Interviewer: The target is a radical SAM family protein from Actinophytocola oryzae.

Target sequence: MRNLSALGVRSIKLSGGEPTVRGDLPEIIHTIHDHGMHTVTTTNGIRIRPAVLDATERCGAEFKFSIHRPDRTNDDVLGIRSFDLIRANMATCVERGIRFGINSVVTADVTQLMAPMARFASVHGARKISFIP

Starting binder: GIIITLPDGSLVIVFDPNPDGSGRPPLIVYFPAGVVPTDDDVAEIIRELRRLAEDDRRRRRRRRRRRRR

In silico complex, binder last:
Amino acid sequence: MRNLSALGVRSIKLSGGEPTVRGDLPEIIHTIHDHGMHTVTTTNGIRIRPAVLDATERCGAEFKFSIHRPDRTNDDVLGIRSFDLIRANMATCVERGIRFGINSVVTADVTQLMAPMARFASVHGARKISFIP
Amino acid sequence: GIIITLPDGSLVIVFDPNPDGSGRPPLIVYFPAGVVPTDDDVAEIIRELRRLAEDDRRRRRRRRRRRRR
Repeated sequence: MRNLSALGVRSIKLSGGEPTVRGDLPEIIHTIHDHGMHTVTTTNGIRIRPAVLDATERCGAEFKFSIHRPDRTNDDVLGIRSFDLIRANMATCVERGIRFGINSVVTADVTQLMAPMARFASVHGARKISFIP
Repeated sequence: GIIITLPDGSLVIVFDPNPDGSGRPPLIVYFPAGVVPTDDDVAEIIRELRRLAEDDRRRRRRRRRRRRR
């Protein structure tokens, strides 16, 4: 960790599976912070344990939520009823001063969703939205 | 909004709805190098964000008027 910072590494992106279910995620966030680096945790945004929220807030870290539609039809994309939970977690982040961004998958046949998704990101206080293939 | 093309071919839109620092914070809209938005797509995104910012300002003005009365 110290050697990564000395090499100019500024940010660690945690992804793969669902990082927020890791029991040691708060410790990982703190360790990255102690080495002068920034954590971005990629998550579906459905359930975020208090310890993860606490570590993220204390370390000035952030989340990246995977959201693909600006309404409850997002549940059809994810295959689970989750949209209200994701919105509640975004609201919690805003309330606690935790920054977050959005990753949204956009294919050629749904490019008309980019403007509504950008509006959605702004309405909910996201700092970034990334449109990925 | 400010539009920036990065050396790797990615595109960034920086939209600040409230340059005076009030209200909503700036939003970064990012397209990785493999994604190619059209000029029309970019214009529509900017229009929607501007419309949202204008709607927010109107709502704030209405709340002030109700409190004053």

All structures and binding outcomes here are computed predictions rather than measurements.

How does the first candidate, Asp41Gln in the binder's helix, fare?

Designer: It scores above the starting design and becomes the incumbent. Aspartate rests against target Met114, whereas glutamine hydrogen-bonds to target Thr111. The longer, neutral side chain probably suits this uncharged patch better.

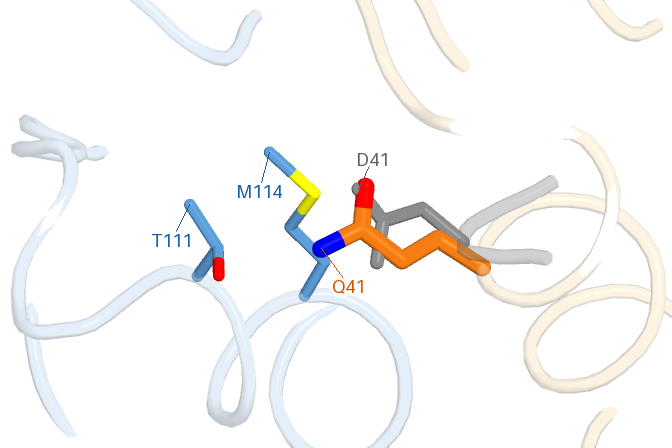
Asp41Gln near target Thr111 and Met114, with the old side chain gray, the new one orange and target residues blue. Here and below, any dashes link polar atoms that lie close in one sampled model; the discussion ignores those that don't recur across predictions.

Interviewer: What about Tyr30Phe/Phe31Tyr/Glu48Asp?

Designer: That is far less likely to bind, by the model. Binder Phe30 keeps its backbone pairing but loses target Lys128. Binder Tyr31 adds a hydrogen bond to target Met114's backbone, and binder Asp48, in the helix, keeps the salt bridge to target Arg119 but leaves Ala115. Along the binder's strand, Leu27 and Val29 lose contact with target Ile129 and Phe131, respectively. The added hydroxyl at 31 may disturb this hydrophobic packing.

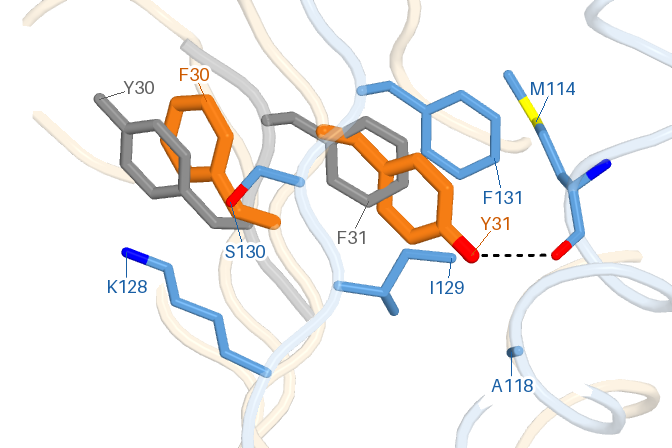
Tyr30Phe/Phe31Tyr beside target Met114, Lys128, Ser130 and Phe131.

Interviewer: And Tyr30Phe alone?

Designer: It scores about level with the incumbent, so tyrosine stays. Either residue lies against target Lys128 and Ser130 and makes backbone hydrogen bonds to Ile129 and Phe131. This hydroxyl seems dispensable, which points to Phe31Tyr, Glu48Asp or the combination for the previous drop.

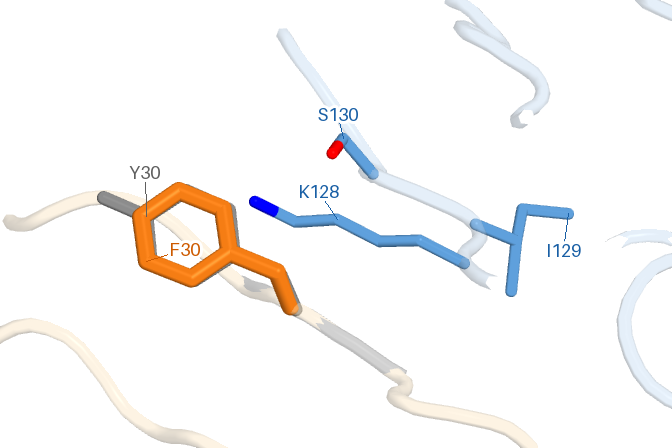
Tyr30Phe with target Lys128, Ile129 and Ser130.

Interviewer: What happens with Leu27Glu/Phe31Val/Arg51Leu?

Designer: It falls far below the incumbent, and the model cannot place it reliably. In the incumbent, Leu27 nestles among target Ala121, Arg127, Lys128 and Ile129, Phe31 meets target Met114 and Phe131, and Arg51 only grazes target Arg119. Partly burying a charge and removing a large ring could each be costly.

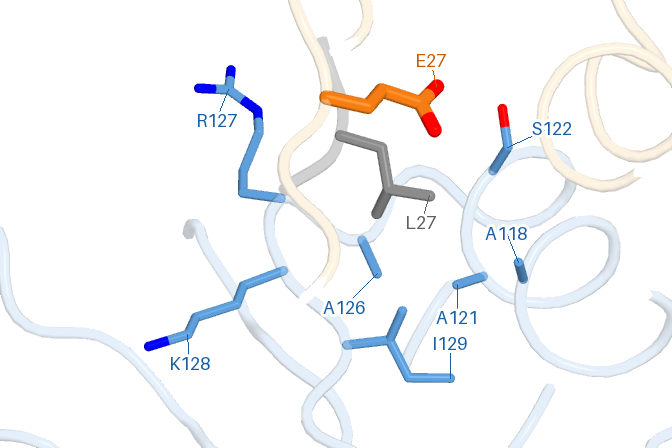
Leu27Glu laid onto the incumbent's pose, near target Ala121, Arg127, Lys128 and Ile129.

Interviewer: How about Arg24Lys/Val29Ala/Glu44Asp?

Designer: Binding is predicted to be much less likely, with no dependable arrangement of the complex. The incumbent's Arg24, in a loop, hydrogen-bonds to the target backbone at Ser122 and Val123, its Val29 touches target Ile129 and Phe131, and its Glu44 touches target Ala115. Alanine may leave a hydrophobic gap along the strand, but the three effects cannot be separated.

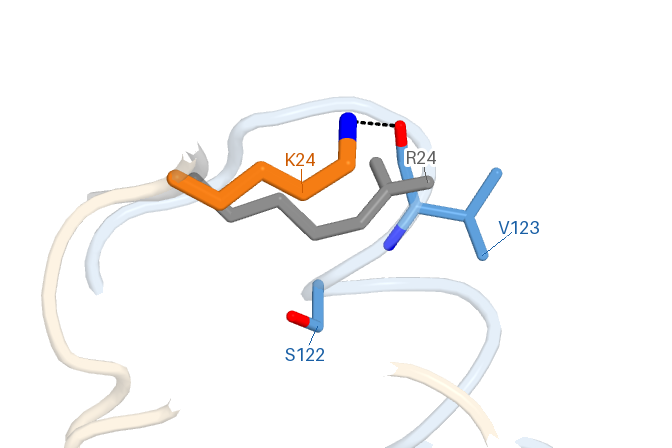
Arg24Lys beside target Ser122 and Val123.

Interviewer: What does Pro32Ala/Asp55Glu do?

Designer: It is more likely to bind, by the model, and both mutations carry forward. Just past the binder's strand, Pro32 only brushes the target, whereas Ala32 makes a backbone hydrogen bond with target Phe131 and contacts Ile132. Alanine has the backbone NH that proline lacks, which may extend the strand pairing. Binder Val35 also settles against target Val106, Phe131 and Ile132. In the binder's helix, Glu55 forms a salt bridge with target Arg119, where the shorter aspartate has no lasting contact. Either mutation could supply the gain.

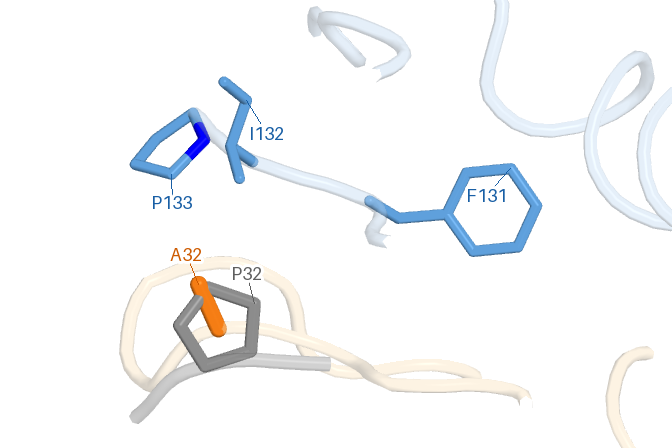
Pro32Ala with target Phe131, Ile132 and Pro133.

Interviewer: And Glu44Gln/Leu49Arg, both in the helix?

Designer: That scores far below the new incumbent. Binder Gln44 still touches target Ala115, but Arg49 trades leucine's contact with target Ala118 for a hydrogen bond to Ser122. Binder Gln41 and Ile45 both lose target Met114. A long, charged side chain may fit poorly here and shift the helix.

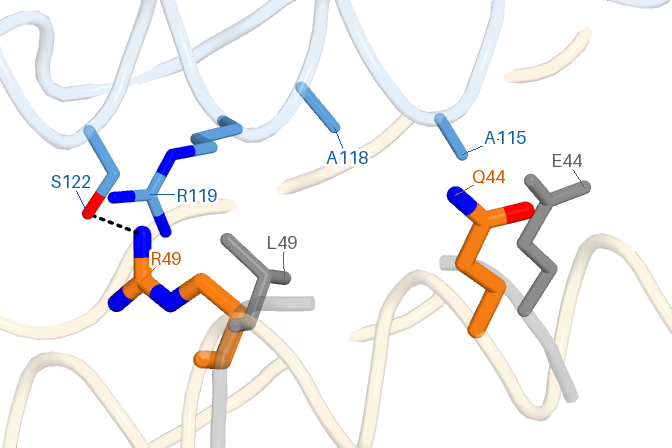
Glu44Gln/Leu49Arg facing target Ala115, Ala118, Arg119 and Ser122.

Interviewer: Where does Tyr30Trp/Leu52Asn land?

Designer: Below the incumbent. Tryptophan preserves tyrosine's strand contacts. In the binder's helix, however, Leu52 spans target Arg119, Ser122 and Val123, and asparagine retains only Arg119. Losing that nonpolar cover is a plausible cause, though the bulkier ring may contribute.

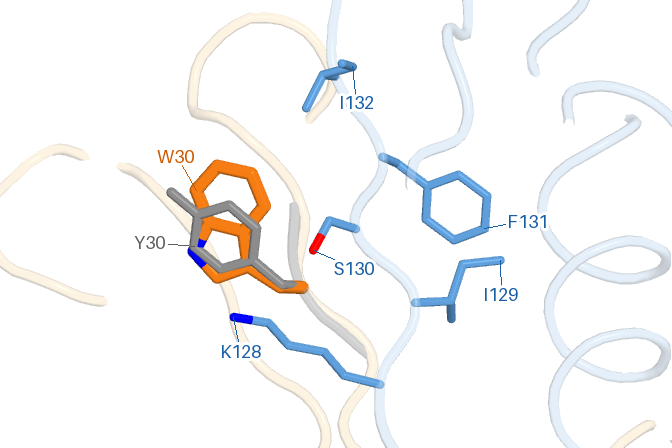
Tyr30Trp along target Lys128 through Ile132.

Interviewer: What about Arg24Leu/Ile45Val/Arg51Glu?

Designer: This candidate scores above the incumbent and replaces it. Binder Leu24 gives up arginine's hydrogen bonds to the target backbone, so those appear unnecessary. Binder Val45 keeps isoleucine's contacts with target Met114 and Ala115, and position 51 has no stable contact before or after. Elsewhere, binder Leu27 regains target Ile129, and binder Glu48 regains target Ala115. The helix may sit better, or less positive charge may help near the target's arginines, but no single mutation can be credited.

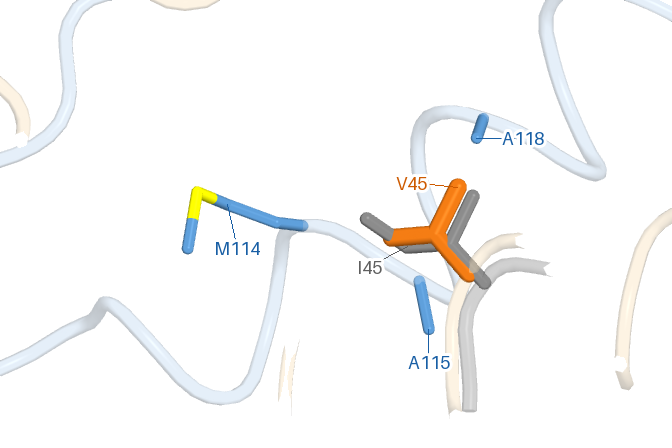
Ile45Val beside target Met114, Ala115 and Ala118.

Interviewer: How does Ile28Thr/Val36Ala/Arg63Glu fare?

Designer: The model finds it far less likely to bind and gives no trustworthy placement. The incumbent's Ile28 pairs its backbone with target Arg127 and Ile129 and leans on Lys128. Binder Val36 and Arg63 make no persistent target contact, so suspicion falls on Ile28Thr.

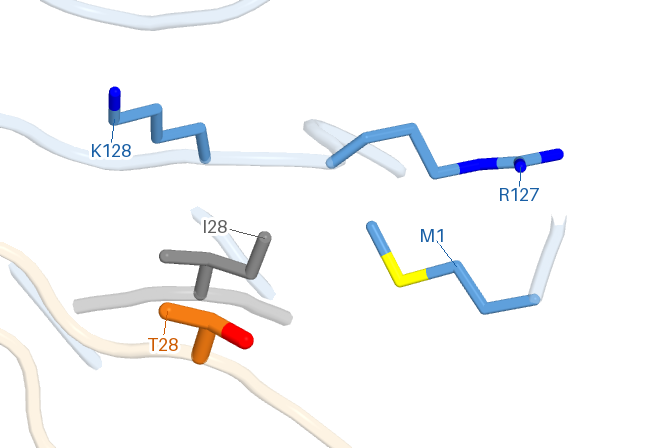
Ile28Thr laid onto the incumbent's pose, with target Met1, Arg127 and Lys128.

Interviewer: And Ile4Val/Arg63Glu/Arg68His?

Designer: It roughly ties with the incumbent and is not kept. These positions, in the binder's first strand, helix and tail, have no sustained target contact before or after. Arg63Glu therefore looks an unlikely cause of the preceding drop.

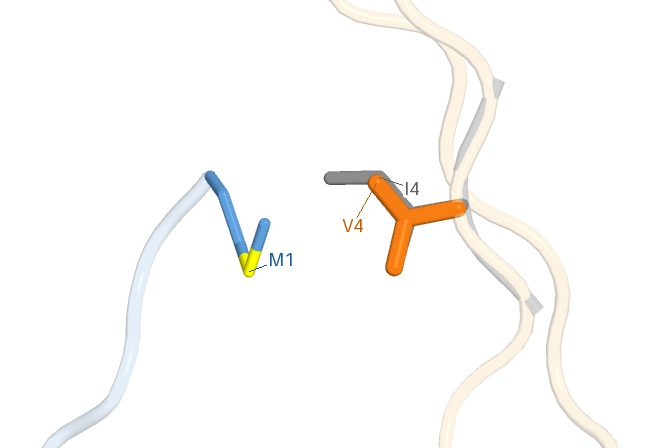
Ile4Val with target Met1.

Interviewer: What does Ile28Thr do by itself?

Designer: It scores far below the incumbent, again with no reliable pose, so this mutation alone suffices. Threonine could in principle make the same backbone hydrogen bonds, which implicates the side chain. Isoleucine probably covers the hydrocarbon stretch of target Lys128 and shelters the strand pairing better than a small polar group can.

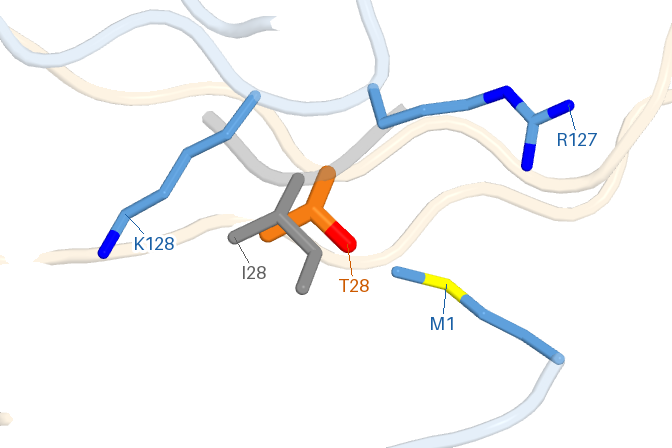
The lone Ile28Thr mutation overlaid on the incumbent's pose, near target Met1, Arg127 and Lys128.

Interviewer: What about Pro25Val/Pro26Tyr/Ala32Gly?

Designer: By the model, it is far less likely to bind, and its position on the target is uncertain. In the incumbent, Pro25 rests on target Gly125 and Arg127, binder Pro26 hardly meets the target, and binder Ala32 pairs with target Phe131. Removing two prolines and adding glycine may loosen both ends of the strand.

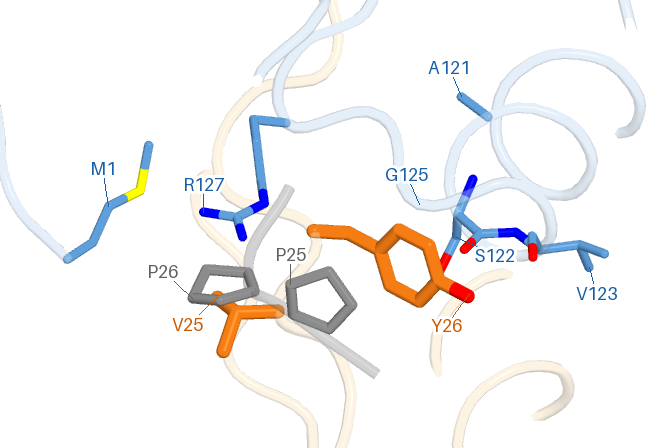
Pro25Val/Pro26Tyr laid onto the incumbent's pose, near target Gly125 and Arg127.

Interviewer: And Gly34Glu?

Designer: Predicted binding is essentially unchanged, so glycine stays. Glutamate in this loop contacts target Pro133, which glycine only skims, without evident benefit.

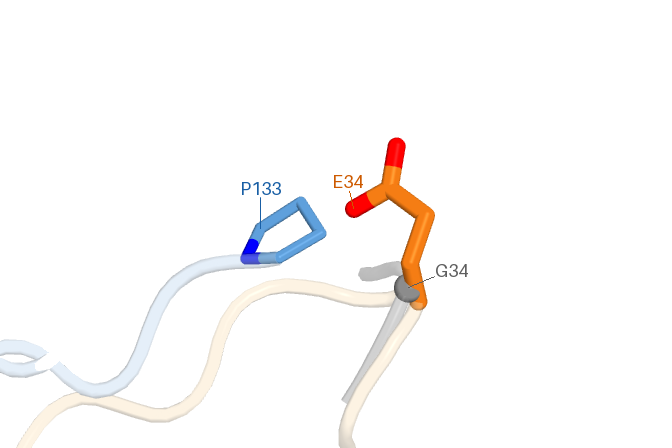
Gly34Glu beside target Pro133.

Interviewer: How does Gly23Glu/Ile28Val fare?

Designer: It is less likely to bind, by the model. Binder Val28 keeps the backbone pairing and the contact with target Lys128, while binder loop position 23 stays uninvolved, so the contacts do not explain the decline. Still, valine holds a pose where the similarly shaped threonine does not, suggesting that nonpolar character matters here.

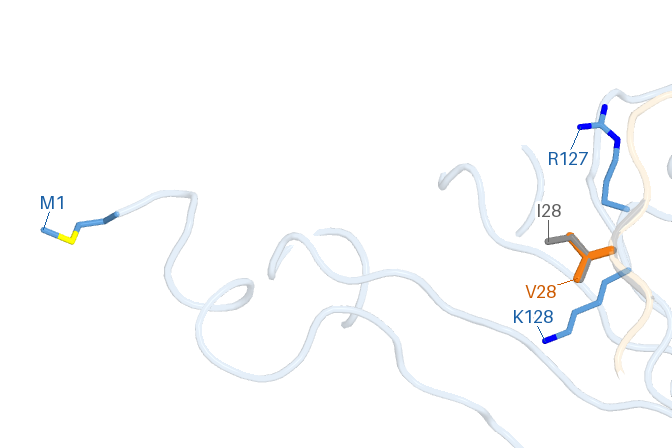
Ile28Val with target Met1, Arg127 and Lys128.

Interviewer: What happens with Phe31Leu/Glu48Asp?

Designer: It scores below the incumbent. Binder Leu31 still meets target Met114 and Phe131, perhaps less fully than a ring. Binder Asp48 again keeps the salt bridge to target Arg119 but loses Ala115. Either could be responsible.

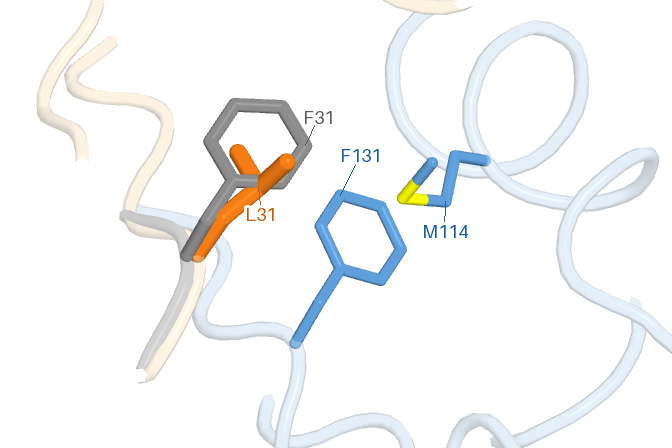
Phe31Leu with target Met114 and Phe131.

Interviewer: Which design is best overall?

Designer: The one carrying Arg24Leu/Pro32Ala/Asp41Gln/Ile45Val/Arg51Glu/Asp55Glu, which scores far above the start and has a confidently predicted interface.

Final sequence: GIIITLPDGSLVIVFDPNPDGSGLPPLIVYFAAGVVPTDDQVAEVIRELRELAEEDRRRRRRRRRRRRR

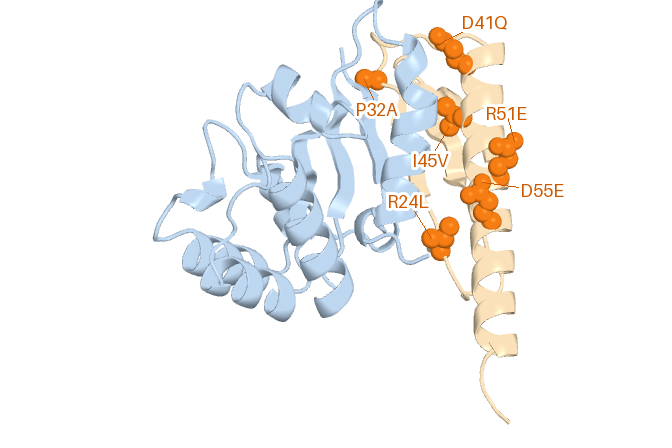
The final complex, with the target pale blue, the binder pale orange and side chains that differ from the start as orange spheres.

Interviewer: What does this target want from a binder?

Designer: The predictions favor a strand pairing with target Arg127, Ile129 and Phe131. On the binder, that means nonpolar Leu27, Ile28 and Val29, tyrosine or phenylalanine at 30, Phe31, and alanine with its free backbone NH at 32. In the binder's helix, they favor Gln41 reaching target Thr111, nonpolar residues at 45, 49 and 52, and glutamates at 48 and 55 beside target Arg119. They disfavor threonine at 28 most clearly. On evidence from combined mutations, they also disfavor shrinking the strand's hydrophobic side chains, putting polar or charged groups at 27, 49 or 52, and loosening the loops that flank the strand.